# Reading the interface of a minibinder on a DUF3887 protein

The surface under study is the edge of a β-sheet, with an adjoining loop and short helix, on a DUF3887 domain-containing protein from Synechococcus elongatus. A 67-residue minibinder covers it, pairing its second strand with the sheet and laying its second helix alongside.

Target: MQTNTGQFRLRLLFNQQEQVVGYDLPDFVEPPEAVARNFVQALPKNQSLKARALLSPLLKTELFPQQVEQRWTTLQQRTGPFQQIVNVRNAGTEAGITLLLVEVRFRNADDSLFISLDGDNRITNVDFPENPRPN

Starting binder: NNYNVKKEGGIMEIEIPKFESKEEIREFFKEVKKIIDKLYEEGSLDEKDTKELKEVLEELEEYLLNQ

Co-folded model of the target and the binder:
């Protein structure tokens, strides 16, 4: 039951070239809506470390962050650039997974990103719309 | 030494001490920012990531100061 060591430490993750590629902070108590909002806000700001830090440990060690960045860029080829987050809706928790819908206004379309959180409020999946609706 | 800094196996760990005053919180984060600046000078961080990481640290500091 005593696993306090990681909760009171700042961790910086380095690759083989001694470059920082990630970080881990002590757990904040943040509501699920704030986690989802912070993630989507980091994408247009090119805040790669912040976006990565919101991911579950499994996703941090995979190519998922690169895939999200590429899919975000590809989406905007159809929708135009990000303008604002319109709304964040919590669709509830089922089987330990909380689903957040982040409604986004782009220059030429509106649509939602679907963000799944695990029990520690870390992102375990991000779904991008395949057919954004023109506005 | 109020904060242990260890680096092994591609991970640098900085222990967060139990703070007994707001002054101790401010001093801790001032020292962590110096570590971040040193990493930038050594080429371990670029300018964008340095700024981003400092913003995250400032958010954590503010959270702790308001406890």

All structures and binding effects here come from prediction, and none from experiment. Each design is compared with the working design, the best so far. Mutated residues are the binder's; the residues they touch are the target's.

## Helix 2 and the paired strands

Q: L39 packs against F14, while E52 rests on Q47, L49 and K50 and hydrogen-bonds to the target backbone from S48 to K50. What do L39→R and E52→Q do?

A: They are expected to hurt, and no reliable pose emerges. Charge beside F14 or weaker backbone hydrogen bonds could be responsible.

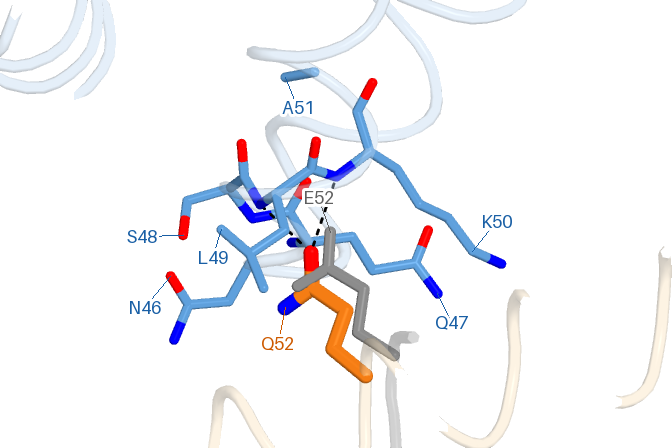
E52→Q near target Q47 to K50, with the old side chain gray, the new one orange and target residues blue. In every panel, a dashed line is a polar contact in that particular model; the text goes by what most predictions agree on, which may be fewer bonds.

Q: E13 forms salt bridges with R9 and R11. What if E13→A accompanies E52→L, at that same backbone site?

A: The predicted loss is large, and the binder's placement becomes uncertain. Neither new side chain can form salt bridges or hydrogen bonds, a plausible cause.

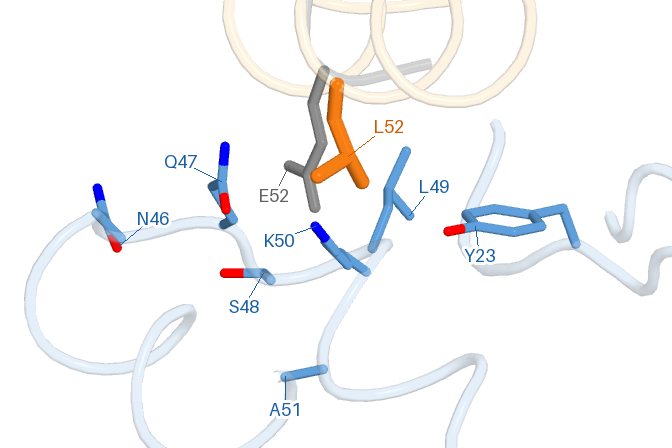
E52→L overlaid on the earlier pose, near target Y23 and N46 to A51.

Q: K7 touches F14 and pairs with E18; I11 lies against R11 and L13. How do K7→R and I11→V fare?

A: They are predicted to be neutral and are not kept. Both preserve their packing, as similar side chains might, although the E18 salt bridge is absent.

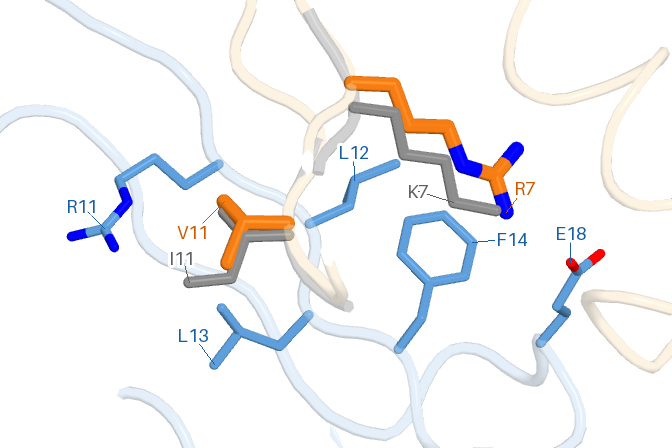
K7→R and I11→V beside target R11, L13, F14 and E18.

Q: K48 leans on N46 and hydrogen-bonds to its backbone. What about K48→Y with E52→L, which replaces the glutamate facing S48 to K50?

A: This design underperforms in silico and has no dependable pose. Both mutations may disturb hydrogen bonding around the target's loop.

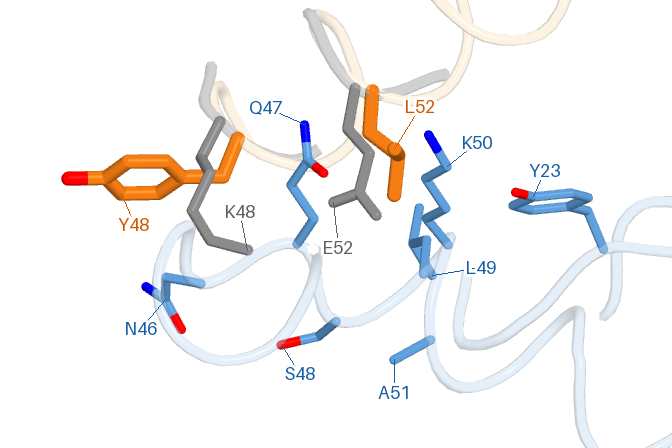
K48→Y and E52→L superimposed on the earlier pose, near target N46 to A51.

## The sheet edge and its flanks

Q: I11 contacts R11 and L13, and V32 only grazes L10. What follows from I11→V with V32→A?

A: A predicted gain makes this the working design. V11 keeps both partners, A32 has no lasting target contact, and binder I16 leaves target P26. These contacts do not explain the improvement.

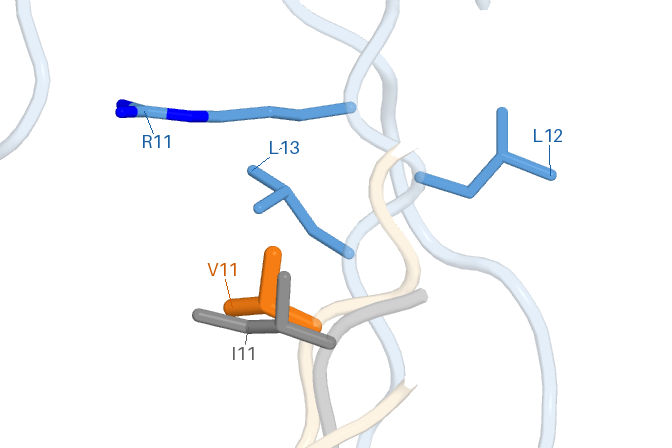
I11→V against target R11, L12 and L13.

Q: K7 meets F14 and E18, and L64 packs against F8. What happens with K7→R and L64→F?

A: The pair is predicted to stabilize the complex and is carried forward. R7 holds both contacts, while F64 reaches F28 as well as F8. A ring may fill this aromatic patch better, though its effect is not isolated.

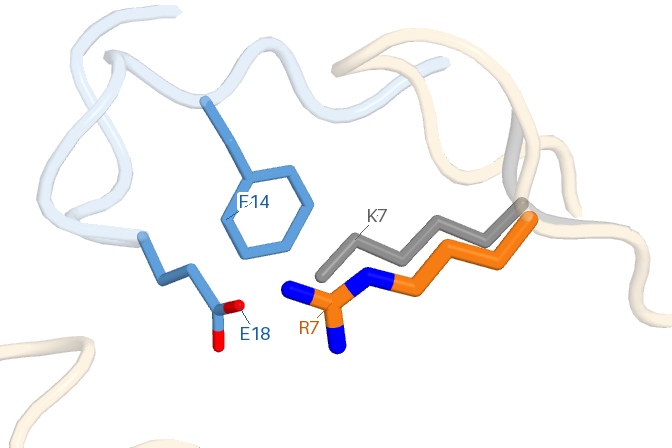
K7→R beside target F14 and E18.

Q: D49 sits against target L49, and Y63 against F28. How does the binder take D49→Q and Y63→E?

A: They are predicted to be strongly deleterious. Q49 adds a hydrogen bond to the V20 backbone, but E63 hardly reaches F28, and binder L60 loses target L25. Glutamate probably suits neither the ring nor the nearby target E30.

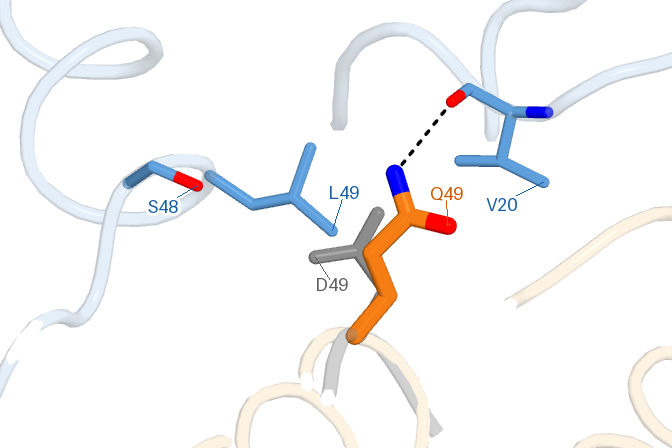
D49→Q near target V20, S48 and L49.

Q: M12 pairs its backbone with L12 and packs against L12 and F14; F64 covers F8 and F28. What do M12→K and F64→T bring?

A: They bring a predicted loss. K12 keeps the backbone pairing and F14 but stops packing on L12, and T64 merely brushes F8. Both sites likely miss their nonpolar cover.

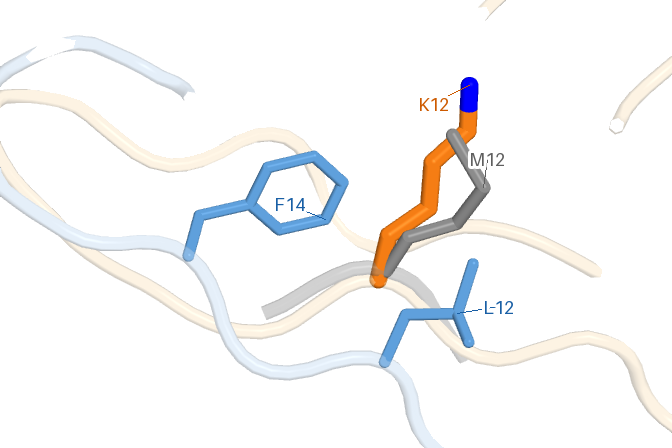
M12→K beside target L12 and F14.

Q: R7 engages F14 and E18, while K48 hydrogen-bonds to N46 and S48. Where do R7→E and K48→L lead?

A: They are expected to hurt. E7 has no persistent partner, perhaps repelled by E18, and L48 skims N46 without the polar tip those hydrogen bonds need.

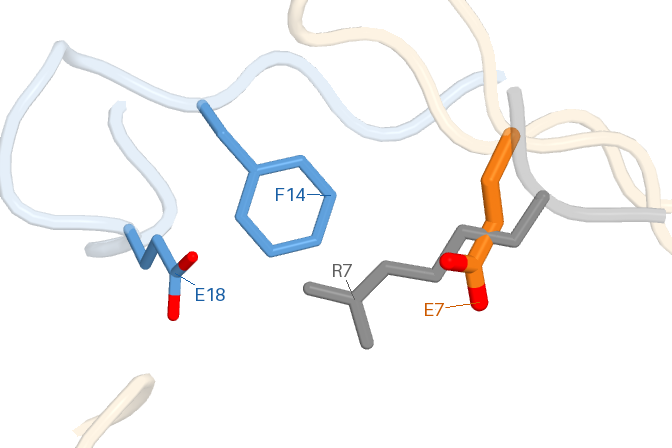
R7→E near target F14 and E18.

Q: L53 nestles among L12, Y23 and L49, and F64 lies over F8 and F28. What is the effect of L53→P and F64→E?

A: They are predicted to destabilize the complex severely, leaving no trustworthy pose. Proline probably disrupts helix 2, and glutamate would put charge against aromatic rings.

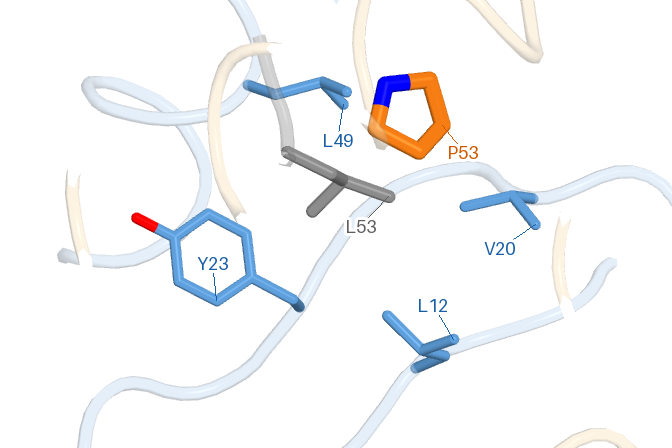
L53→P among target L12, V20, Y23 and L49.

Q: M12 touches L12 and F14, and E55 hydrogen-bonds to Q47. How do M12→Y and E55→D compare?

A: They underperform in silico. Y12 retains methionine's contacts, but binder I14 no longer packs against target L10, and D55 loses Q47. The ring may crowd the strand, or aspartate may be too short.

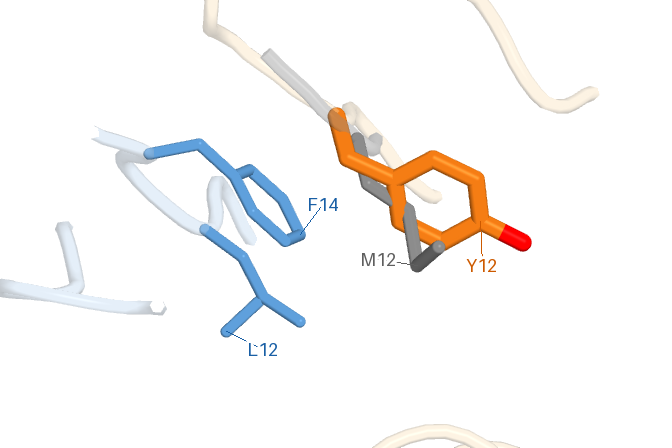
M12→Y against target L12 and F14.

## The polar rim around target K50 and E30

Q: E52 hydrogen-bonds to the backbone from S48 to K50, and E59 forms a salt bridge with K50. What comes of E52→L with E59→Q?

A: A large loss is predicted, with no convincing binding arrangement. Removing two acids beside a lysine plausibly costs attraction as well as hydrogen bonds.

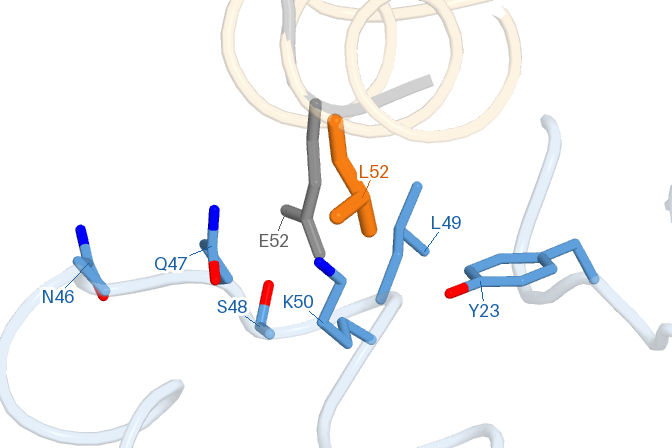
E52→L placed on the earlier pose, near target Y23 and N46 to K50.

Q: R7 contacts F14 and E18, and E59 pairs with K50. What about R7→I and E59→R?

A: The combination is predicted to be deleterious. I7 makes no steady contact, and R59 brings positive charge close to K50, probably turning attraction into repulsion.

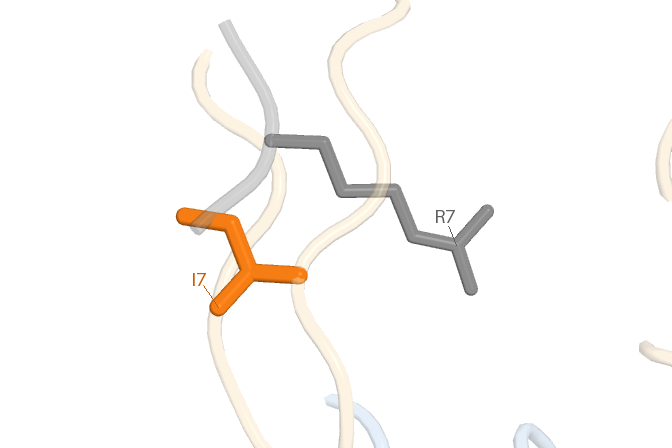
R7→I, with the earlier binder overlaid on the new pose and no target residue near enough to draw.

Q: L45 packs against V20, and Y63 against F28. What do L45→A and Y63→R do?

A: They are expected to help and join the working design. A45 only grazes V20, but binder G43 gains a backbone hydrogen bond to target Q19. R63 still covers F28 and adds a salt bridge with E30, suggesting that its long stem and charged tip both find partners. Either mutation could contribute.

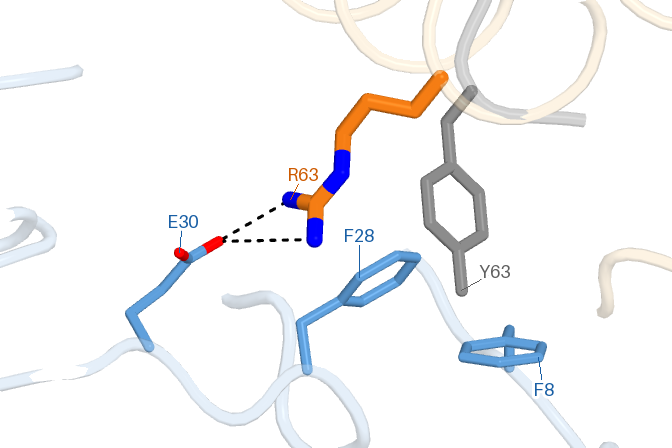
Y63→R beside target F8, F28 and E30.

Q: R7 now rests on F14 alone, while E52 touches Q47 and hydrogen-bonds to the S48 and L49 backbone. How do R7→L and E52→R fare?

A: They underperform badly in silico, and the pose becomes unreliable. Arginine likely makes a poor neighbor for K50 and the backbone amides there.

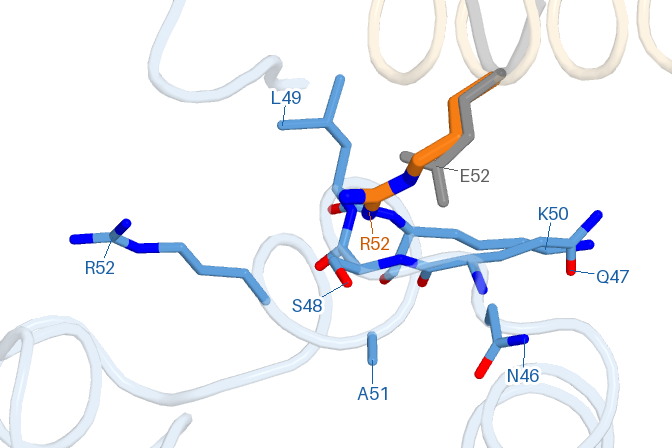
E52→R overlaid on the earlier pose, near target N46 to R52.

Q: E59 pairs with K50, and F64 covers F8 and F28. What happens with E59→Y and F64→W?

A: They are expected to hurt considerably. Y59 packs against K50 without a salt bridge, and W64 adds M1 to its partners. The extra packing apparently cannot replace the charge pair, or tryptophan is too bulky.

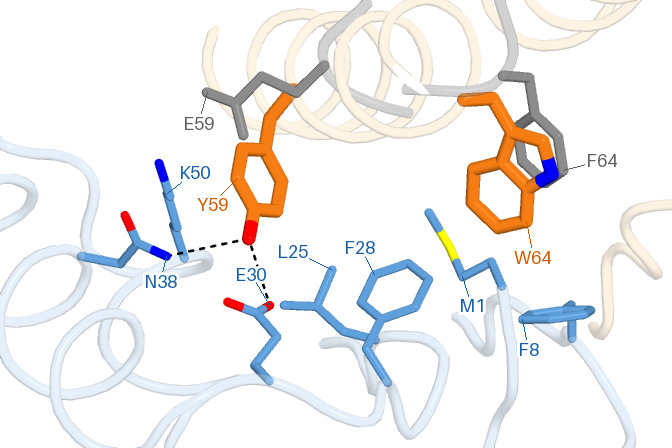
E59→Y and F64→W near target M1, F8, F28 and K50.

Q: E59 and R63 form salt bridges with K50 and E30 respectively, and R63 also touches F28. What follows from E59→Q and R63→I?

A: The result is a predicted loss. Q59 has no stable partner, I63 touches M1 instead, and binder F64 slips off target F28. The two missing salt bridges are a likely reason.

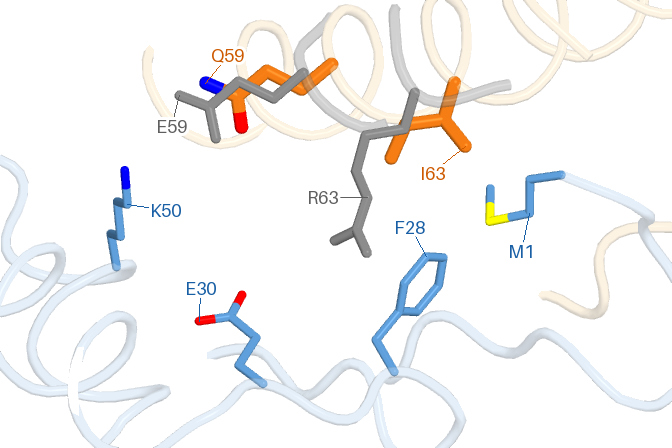
E59→Q and R63→I near target M1, F28, E30 and K50.

## Around target F14 and Q47

Q: L39 packs against F14; E52 touches Q47 and L49 and hydrogen-bonds to the neighboring backbone. What do L39→I and E52→T bring?

A: The pair outperforms in silico and is adopted. I39 stays on F14, T52 only packs against Q47, and binder E55 gains a salt bridge with target K45. Glutamate's backbone hydrogen bonds thus seem dispensable. Compact threonine may fit where glutamine, leucine and arginine do not, though each was tested alongside another mutation.

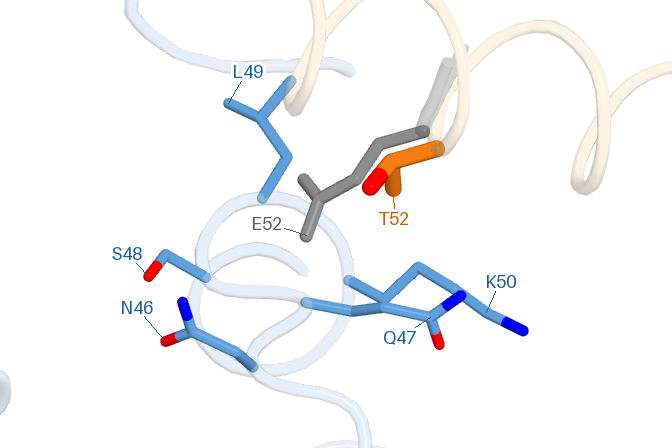
E52→T beside target N46 to K50.

Q: M12 pairs with and packs against L12, while K18 has no regular target contact. How do M12→N and K18→Q turn out?

A: They are predicted to destabilize the complex. N12 keeps only the backbone pairing, Q18 brushes G6, and binder V11 loses target R11. Asparagine is probably too short and polar to cover L12.

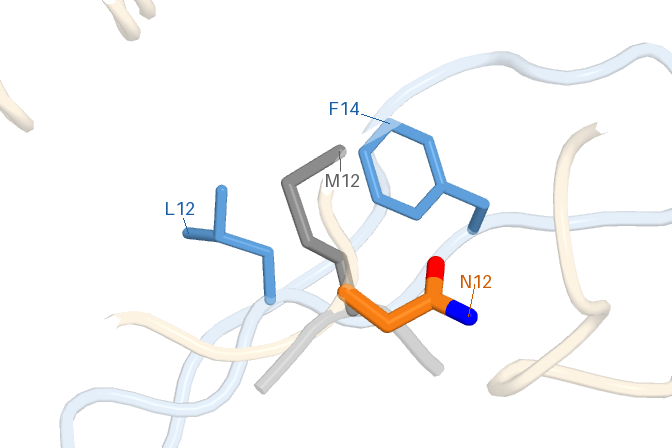
M12→N near target L12 and F14.

## The whole interface

The best design carries K7→R, I11→V, V32→A, L39→I, L45→A, E52→T, Y63→R and L64→F. It far outperforms the starting binder in silico, with a confidently predicted interface.

Final binder: NNYNVKREGGVMEIEIPKFESKEEIREFFKEAKKIIDKIYEEGSADEKDTKTLKEVLEELEERFLNQ

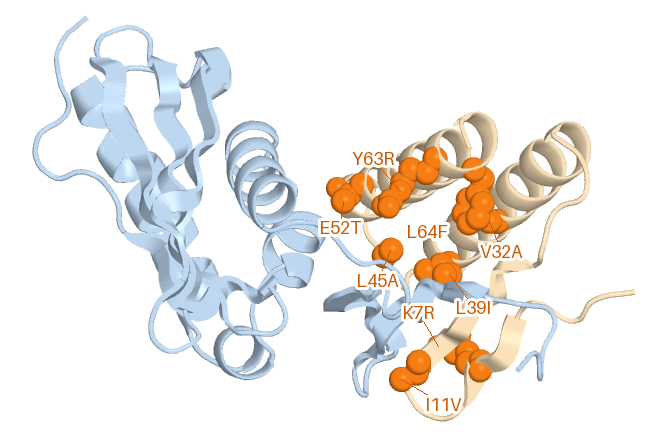
The final complex, with the target pale blue, the binder pale orange and side chains that differ from the start as orange spheres.

Because mutations come in pairs, individual preferences remain inferences. The predictions favor a binder whose positions 10, 12, 14 and 16 pair through their backbones with the target's sheet edge, with flexible, nonpolar methionine at 12. They favor nonpolar residues at binder 39 against target F14 and at 53 against L12, Y23 and L49, and phenylalanine at 64 over F8 and F28.

Around this core, they favor glutamate at binder 13 for target R11, and at 55 and 59 for K45 and K50. Arginine suits 63, between F28 and E30; a long basic residue suits 7; and threonine, ahead of glutamate, suits 52. They disfavor removing the acid at 59, placing acids at 7, 63 or 64, putting glutamine, leucine or arginine at 52, and introducing proline into helix 2.